Side chains at the interface of a minibinder and an Fe2+ transport protein

The starting design is a helical minibinder of 75 residues, set against an Fe2+ transport system protein from Thermotogae. All structures and binding effects described here are predicted by computation, not measured in a laboratory.

Target sequence: MVVPLSRMCEGEKGKISRLELPVEVRERLCGLGFVSGEEVELVKIAPFGDPKVFRIKGTNVTLRNDIAMWILVETSSIPLSSARPGEYVVSLINGGWGLRERMRQCSIQEGTTIRVLENSTRKIEVEVHGKILSLSRGQAFRVIIRER

Starting binder: GVEEAKRIIDRMSDSEAERLLRKLNPRLAEFLPTMPLEEVRMMLKSFLKNHVLISSKGPEYEEEVSRSIEEVLSQ

Structure prediction before any mutation:
Amino acid sequence: MVVPLSRMCEGEKGKISRLELPVEVRERLCGLGFVSGEEVELVKIAPFGDPKVFRIKGTNVTLRNDIAMWILVETSSIPLSSARPGEYVVSLINGGWGLRERMRQCSIQEGTTIRVLENSTRKIEVEVHGKILSLSRGQAFRVIIRER
Amino acid sequence: GVEEAKRIIDRMSDSEAERLLRKLNPRLAEFLPTMPLEEVRMMLKSFLKNHVLISSKGPEYEEEVSRSIEEVLSQ
């Protein structure tokens, strides 16, 4: 699946697809290794989610979201909060016992199949085992999924 | 100018802002329905910074922004 680089999970790897930036900015990023097909890893997220540190071509590069949001990457897993409508499998629930228990009570755990019905600025609506649920964006951000 | 575009972007409805971003970068259209409203406006302001203010083609981008704003607001 393809997502903005700014939406990668910590520790996640992806491949650069394209840069939707003007030539001057693209040339600088290309010089740092941000070229189509190159592997990138999200290494660290600063407090409050910005900036982020990426590893590319063996070098750590710090980018703010206002640049990273224009870099598209192909990745195997994303947070549920970033999912388009479709079918996915839960890869990881990135939280403590309390969050994991709340998700389990909704029949959501690692390996669970989730069908995303709607993902808007207000809510994320999913179907799990035939039941329709609404998740907050904060909960969805911590549920990591991959395509089936 | 850029400052006027920023003021217009801040006053736009959420629907208008989404349509504007779609016009300025259609390749992000598949992600727009899932973006928080704050992110949509951040992307629009980032477009002004990165494309209009920084790029040597800034005047062309500024014209595109102006045209796109007019089209969106005329609905």
């Amino acid at each position: 699946m393809v997502v903005p680089l700014s939406r990668m999970c910590e520790g996640e790897k992806g491949k650069i697809s394209r840069l939707e930036l003007p030539v001057e900015v693209r040339e600088r990023l290309c010089g740092l290794g941000f070229v189509s097909g190159e592997e990138v890893e999200l290494v660290k997220i600063a407090p409050f989610g910005d900036p982020k540190v990426f590893r590319i071509k063996g070098t750590n590069v710090t980018l703010r979201n206002d640049i990273a949001m224009w870099i598209l990457v192909e990745t195997s897993s994303i947070p549920l909060s970033s999912a388009r409508p479709g079918e996915y499998v839960v890869s990881l629930i990135n939280g403590g016992w309390g969050l994991r228990e709340r998700m389990r009570q909704c029949s959501i755990q690692e390996g669970t199949t989730i069908r995303v019905l709607e993902n808007s600025t207000r809510k994320i609506e999913v179907e799990v085992h035939g039941k329709i649920l609404s998740l907050s964006r904060g909960q969805a951000f911590r549920v990591i999924i991959r395509e089936r | 100018g850029v400052e006027e575009a920023k003021r217009i972007i801040d006053r736009m409805s959420d629907s208008e802002a989404e349509r504007l971003l779609r016009k300025l970068n259609p390749r992000l259209a598949e992600f727009l329905p899932t973006m928080p409203l704050e992110e949509v406006r951040m992307m629009l302001k980032s477009f002004l910074k990165n494309h209009v203010l920084i790029s040597s083609k800034g005047p062309e981008y500024e014209e595109e922004v102006s045209r796109s704003i007019e089209e969106v607001l005329s609905q």

The binder presents its third and fourth helices and nearby loops. Its N25, L28, M43, S46 and F47 gather around target W70, while its F31 lies against the target strand from V2 to P4. Binder R27, E30, E39 and K49 form salt bridges with target E20, R84, R7 and D66, respectively. Each step is made on the best design so far and compared with it, and only improvements carry forward.

Step 1, F31Q in the third helix, reduces predicted binding. The phenylalanine covers target V2, V3 and P4, a nonpolar patch that probably suits a ring better than a polar amide. The variant has no reliable placement on the target.

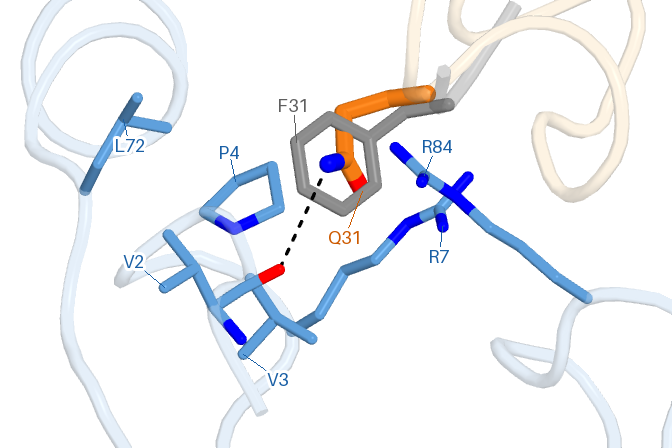
F31Q near target V2, V3 and P4, with the old side chain gray, the new one orange and target residues blue. The close-ups each come from a single predicted structure, whose polar contacts are dashed; the text goes by what most predictions agree on, which may be fewer bonds.

In step 2, M43Y in the fourth helix makes the design less likely to bind, by the model. Methionine rests against target M69 and W70. A rigid tyrosine ring may fit poorly there, though the modelled complex is too uncertain to show this.

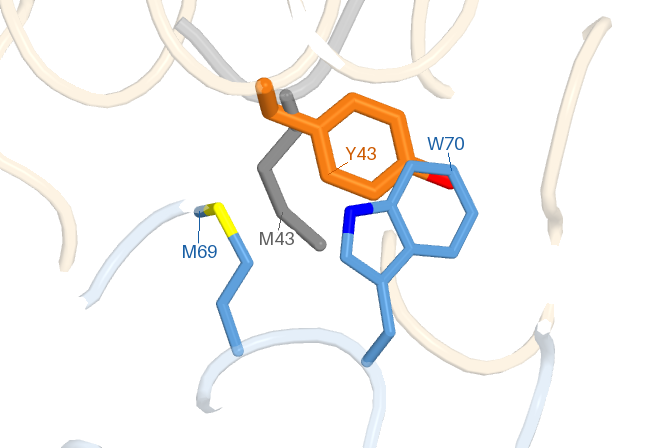
M43Y beside target M69 and W70.

Step 3 is E39G, also in the fourth helix, and predicted binding falls. Glycine cannot keep the salt bridge to target R7 and tends to destabilize helices. Either could matter, and no dependable structure emerges to separate them.

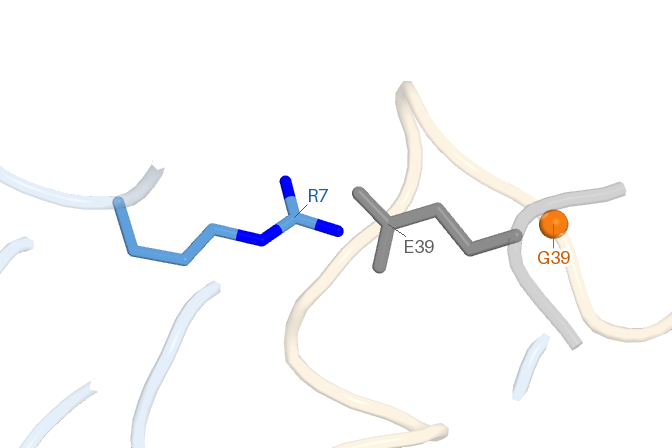
E39G near target R7.

Step 4, N25D+R27E+N50D, reduces predicted binding greatly. The original residues touch target W70, E20 and L21, respectively, and the variant cannot be placed with confidence. The added acids may be repelled by target E20 and D66, but no single substitution can be blamed.

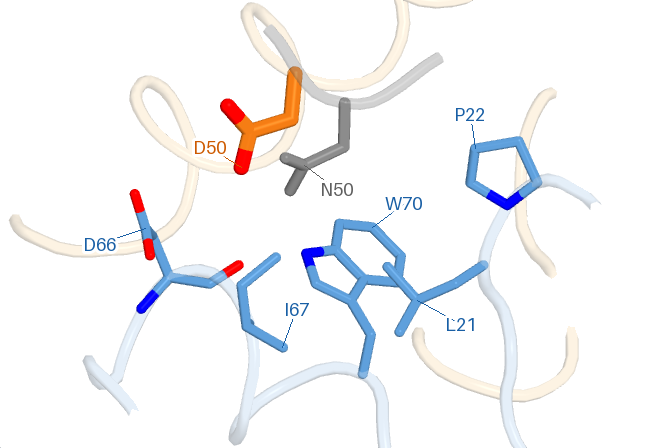
N50D overlaid on the earlier pose, near target L21, P22 and D66.

With L21I in the binder's second helix, step 5 lowers predicted binding. Leucine only grazes target W70, and isoleucine has no consistent contact. Binder T34 gains a backbone hydrogen bond to target R7, so the contacts do not readily explain the decline.

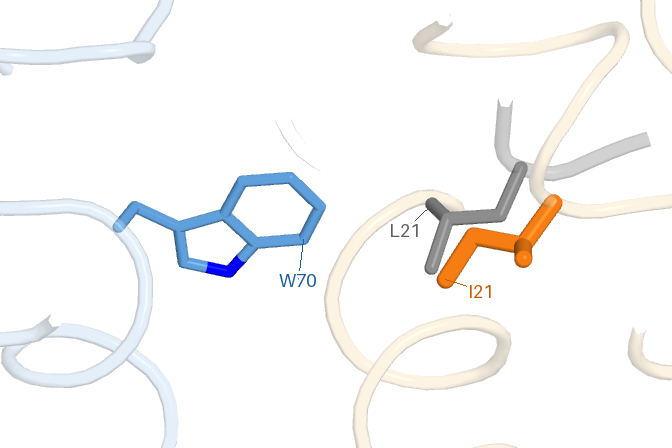
Binder L21I near target W70.

Step 6, L28M in the third helix, improves predicted binding. Leucine meets only target W70, whereas methionine also reaches E20 and L72, suggesting that a longer, flexible chain fills this site better. Binder H51 also gains contact with target W70, although some contacts lapse, including the salt bridge from binder E30 to target R84. L28M carries forward.

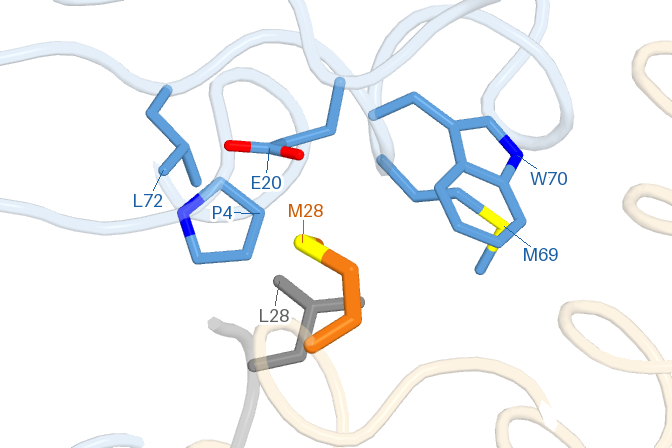
L28M among target E20, W70 and L72.

In step 7, F47S in the fourth helix leaves the design less likely to bind, by the model. Serine still touches target W70 but presumably covers less of it than an aromatic ring does. Binder H51 also loses contact with target L21 and P22.

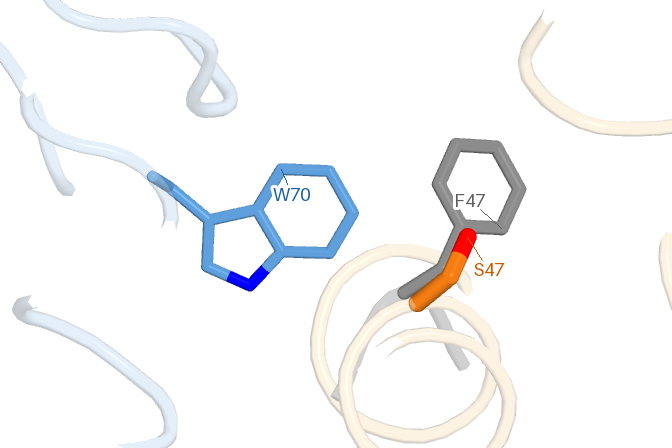
F47S beside target W70.

Step 8 is M43S, and predicted binding is reduced. Serine keeps the contacts with target M69 and W70, but binder M28 no longer reaches target E20 and L72, and new polar contacts elsewhere apparently do not compensate. Together with the tyrosine result, this suggests that position 43 favors a pliable nonpolar chain.

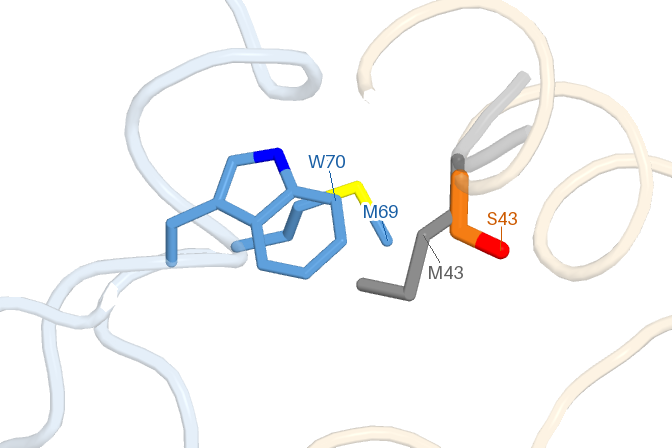
M43S beside target M69 and W70.

Step 9, M28Q+F31R+L37F, sharply reduces predicted binding. Binder M28 and F31 both meet target L72, and binder L37 meets target T121. Placing an amide and a charge on largely nonpolar surface is a plausible cause, but the effects are mixed and the variant's placement is unresolved.

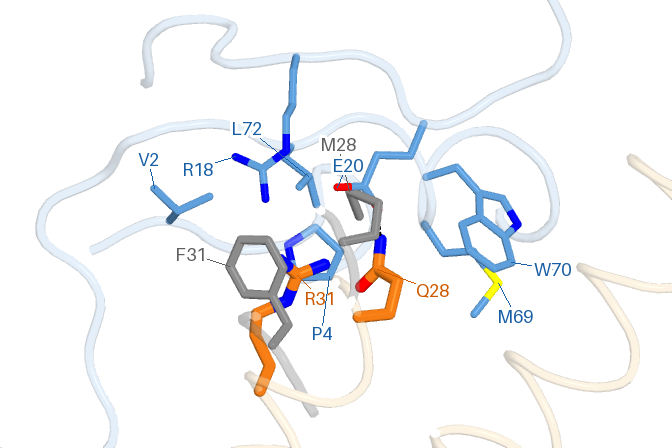
M28Q+F31R near target P4, E20, W70 and L72.

Step 10 puts S55H in the loop after the fourth helix, and predicted binding drops. Serine only brushes target P22 and E24, while histidine lies against both, reaches V25 and hydrogen bonds to E24. However, binder S56 loses its backbone hydrogen bond to target E24, which may outweigh the added contact.

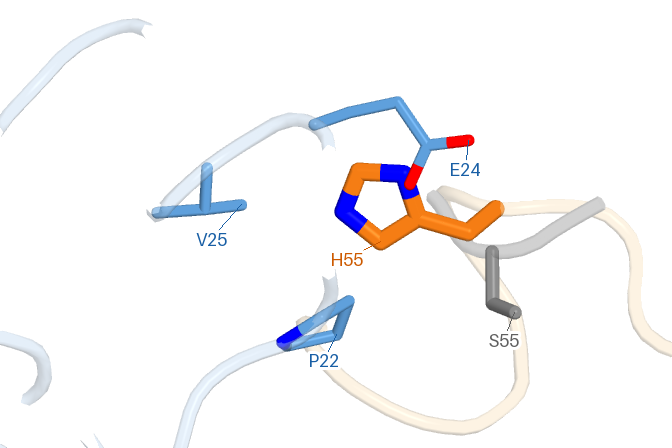
S55H near target P22, E24 and V25.

In step 11, D14E in the second helix makes the design more likely to bind, by the model. Aspartate has no lasting contact, whereas glutamate hydrogen bonds to target T121. The charge is the same, so the extra reach probably helps, even though binder L37 loses target T121 and binder T34 loses target A83 and R84. D14E is kept alongside L28M.

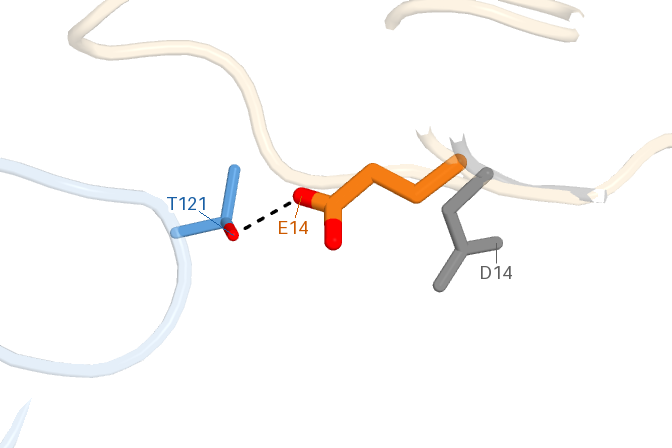
D14E near target T121.

Step 12 combines N25K+T34D+S46F, and predicted binding is much reduced. Binder N25 is peripheral, but T34, in a loop, hydrogen bonds to target R7 and R137, and S46, in the fourth helix, to target W70 and the backbone of D66. Replacing these small hydroxyl residues may disrupt both networks, though there is no trustworthy structure to check.

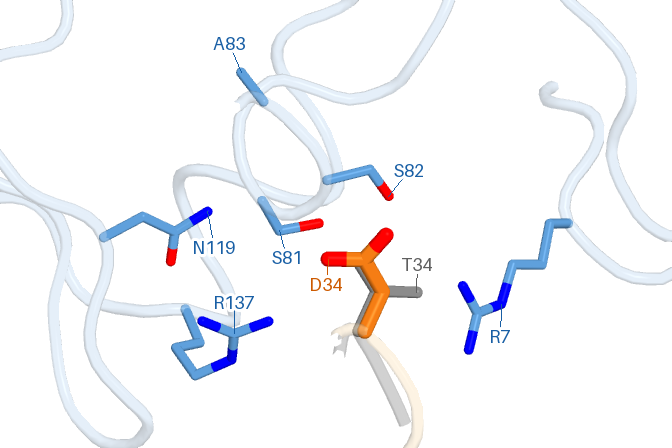
T34D near target R7, S82, N119 and R137.

Step 13, K6E+M28L+N50I, makes binding far less likely, by the model. Binder position 6, in the first helix, has no regular contact before or after. Leucine at 28 gives up target E20, and isoleucine at 50 trades target L21 for P22. Undoing step 6 probably contributes, but its share is unknown.

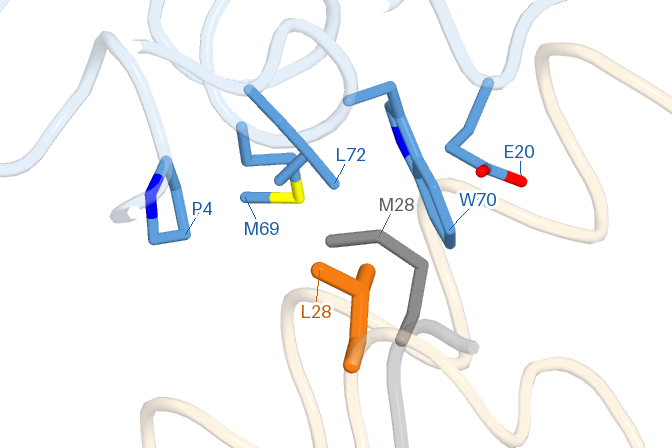
M28L among target E20, W70 and L72.

Step 14 is F31S, which brings a large fall in predicted binding. Serine hydrogen bonds to target R18 but abandons the ring's contacts with target V3, P4 and L72, and binder T34 loses a hydrogen bond to target R7. The new polar contact appears a poor exchange for buried nonpolar surface.

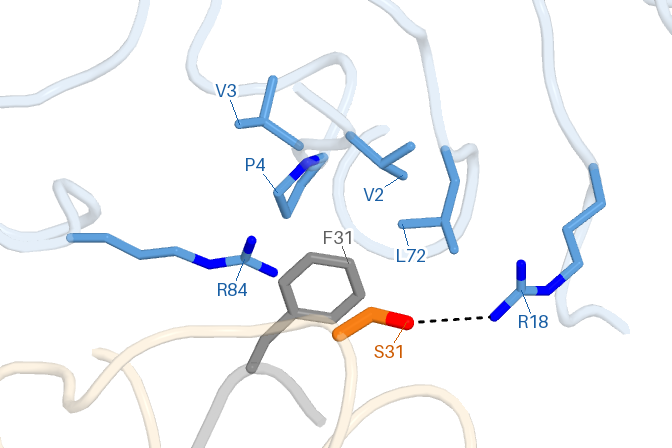
F31S near target V3, P4, R18 and L72.

In step 15, E18R+N25S+N50L improves predicted binding. Binder position 18, in the second helix, goes from no stable contact to grazing target T121. Serine at loop position 25 settles against target W70, which asparagine only skims. Leucine at 50, in the fourth helix, exchanges target L21 for P22 and I67, nonpolar neighbors that plausibly suit it. None can be credited alone, and all three carry forward.

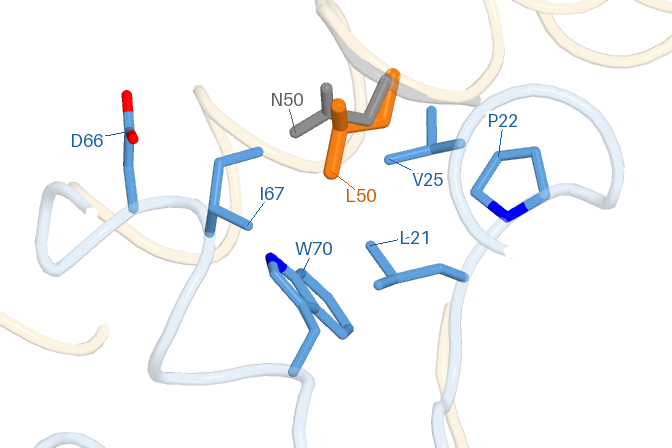
N50L near target L21, P22 and I67.

Step 16, F31W+T34Q+E39L, leaves the design much less likely to bind, by the model. Binder E39 is by now only lightly engaged, while F31 covers the target's nonpolar patch and T34 bonds to target R7 and R137. Larger residues at 31 and 34 may crowd these sites, but the variant's arrangement is too uncertain to tell.

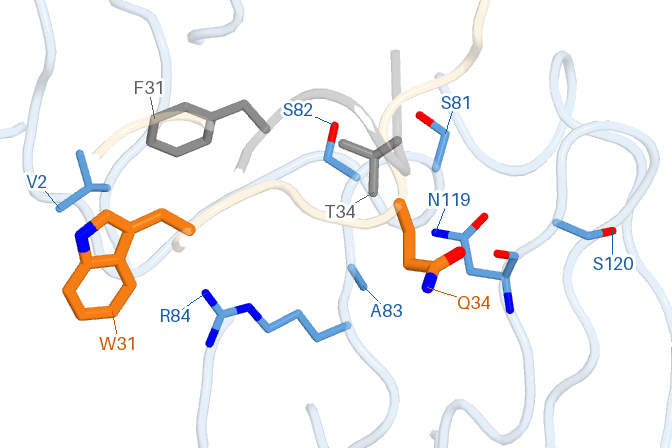
F31W+T34Q near target V2, S82, R84 and N119.

With M28I in step 17, predicted binding is reduced. Isoleucine keeps target W70 but loses E20 and L72, and binder M42 loses target N65 and D66. Like leucine, this branched chain seems to lack methionine's reach.

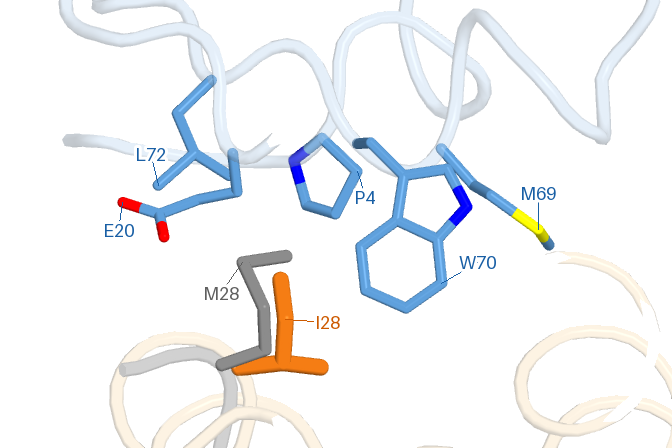
M28I among target E20, W70 and L72.

The best design overall is that of step 15, which carries D14E+E18R+N25S+L28M+N50L. By the model, it is far more likely to bind than the starting design, and its interface is predicted with confidence.

Final binder: GVEEAKRIIDRMSESEARRLLRKLSPRMAEFLPTMPLEEVRMMLKSFLKLHVLISSKGPEYEEEVSRSIEEVLSQ

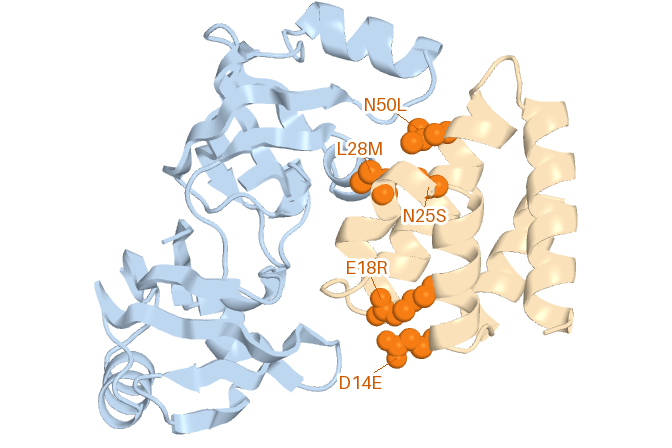
The final complex, with the target pale blue, the binder pale orange and side chains that differ from the start as orange spheres.

Against this target, the predictions favor nonpolar cover of W70 and its surroundings. On the binder, that means methionine at 28 to span target E20, W70 and L72, methionine at 43 and phenylalanine at 47 against W70, and phenylalanine at 31 over target V2 to P4. Serine at 25, leucine at 50 and arginine at 18 are supported only as a group.

Around this core, the favored binder has glutamate at 14 and 39, keeps the hydrogen bonds of T34, S46 and S56, and pairs R27, E30 and K49 with opposite target charges. The predictions argue against polar replacements at 31, 43 and 47, branched chains at 28, isoleucine at 21, glycine at 39 and histidine at 55. More tentatively, since the evidence comes from combined substitutions, they disfavor new acids facing target E20 and D66 and the replacement of binder T34 or S46.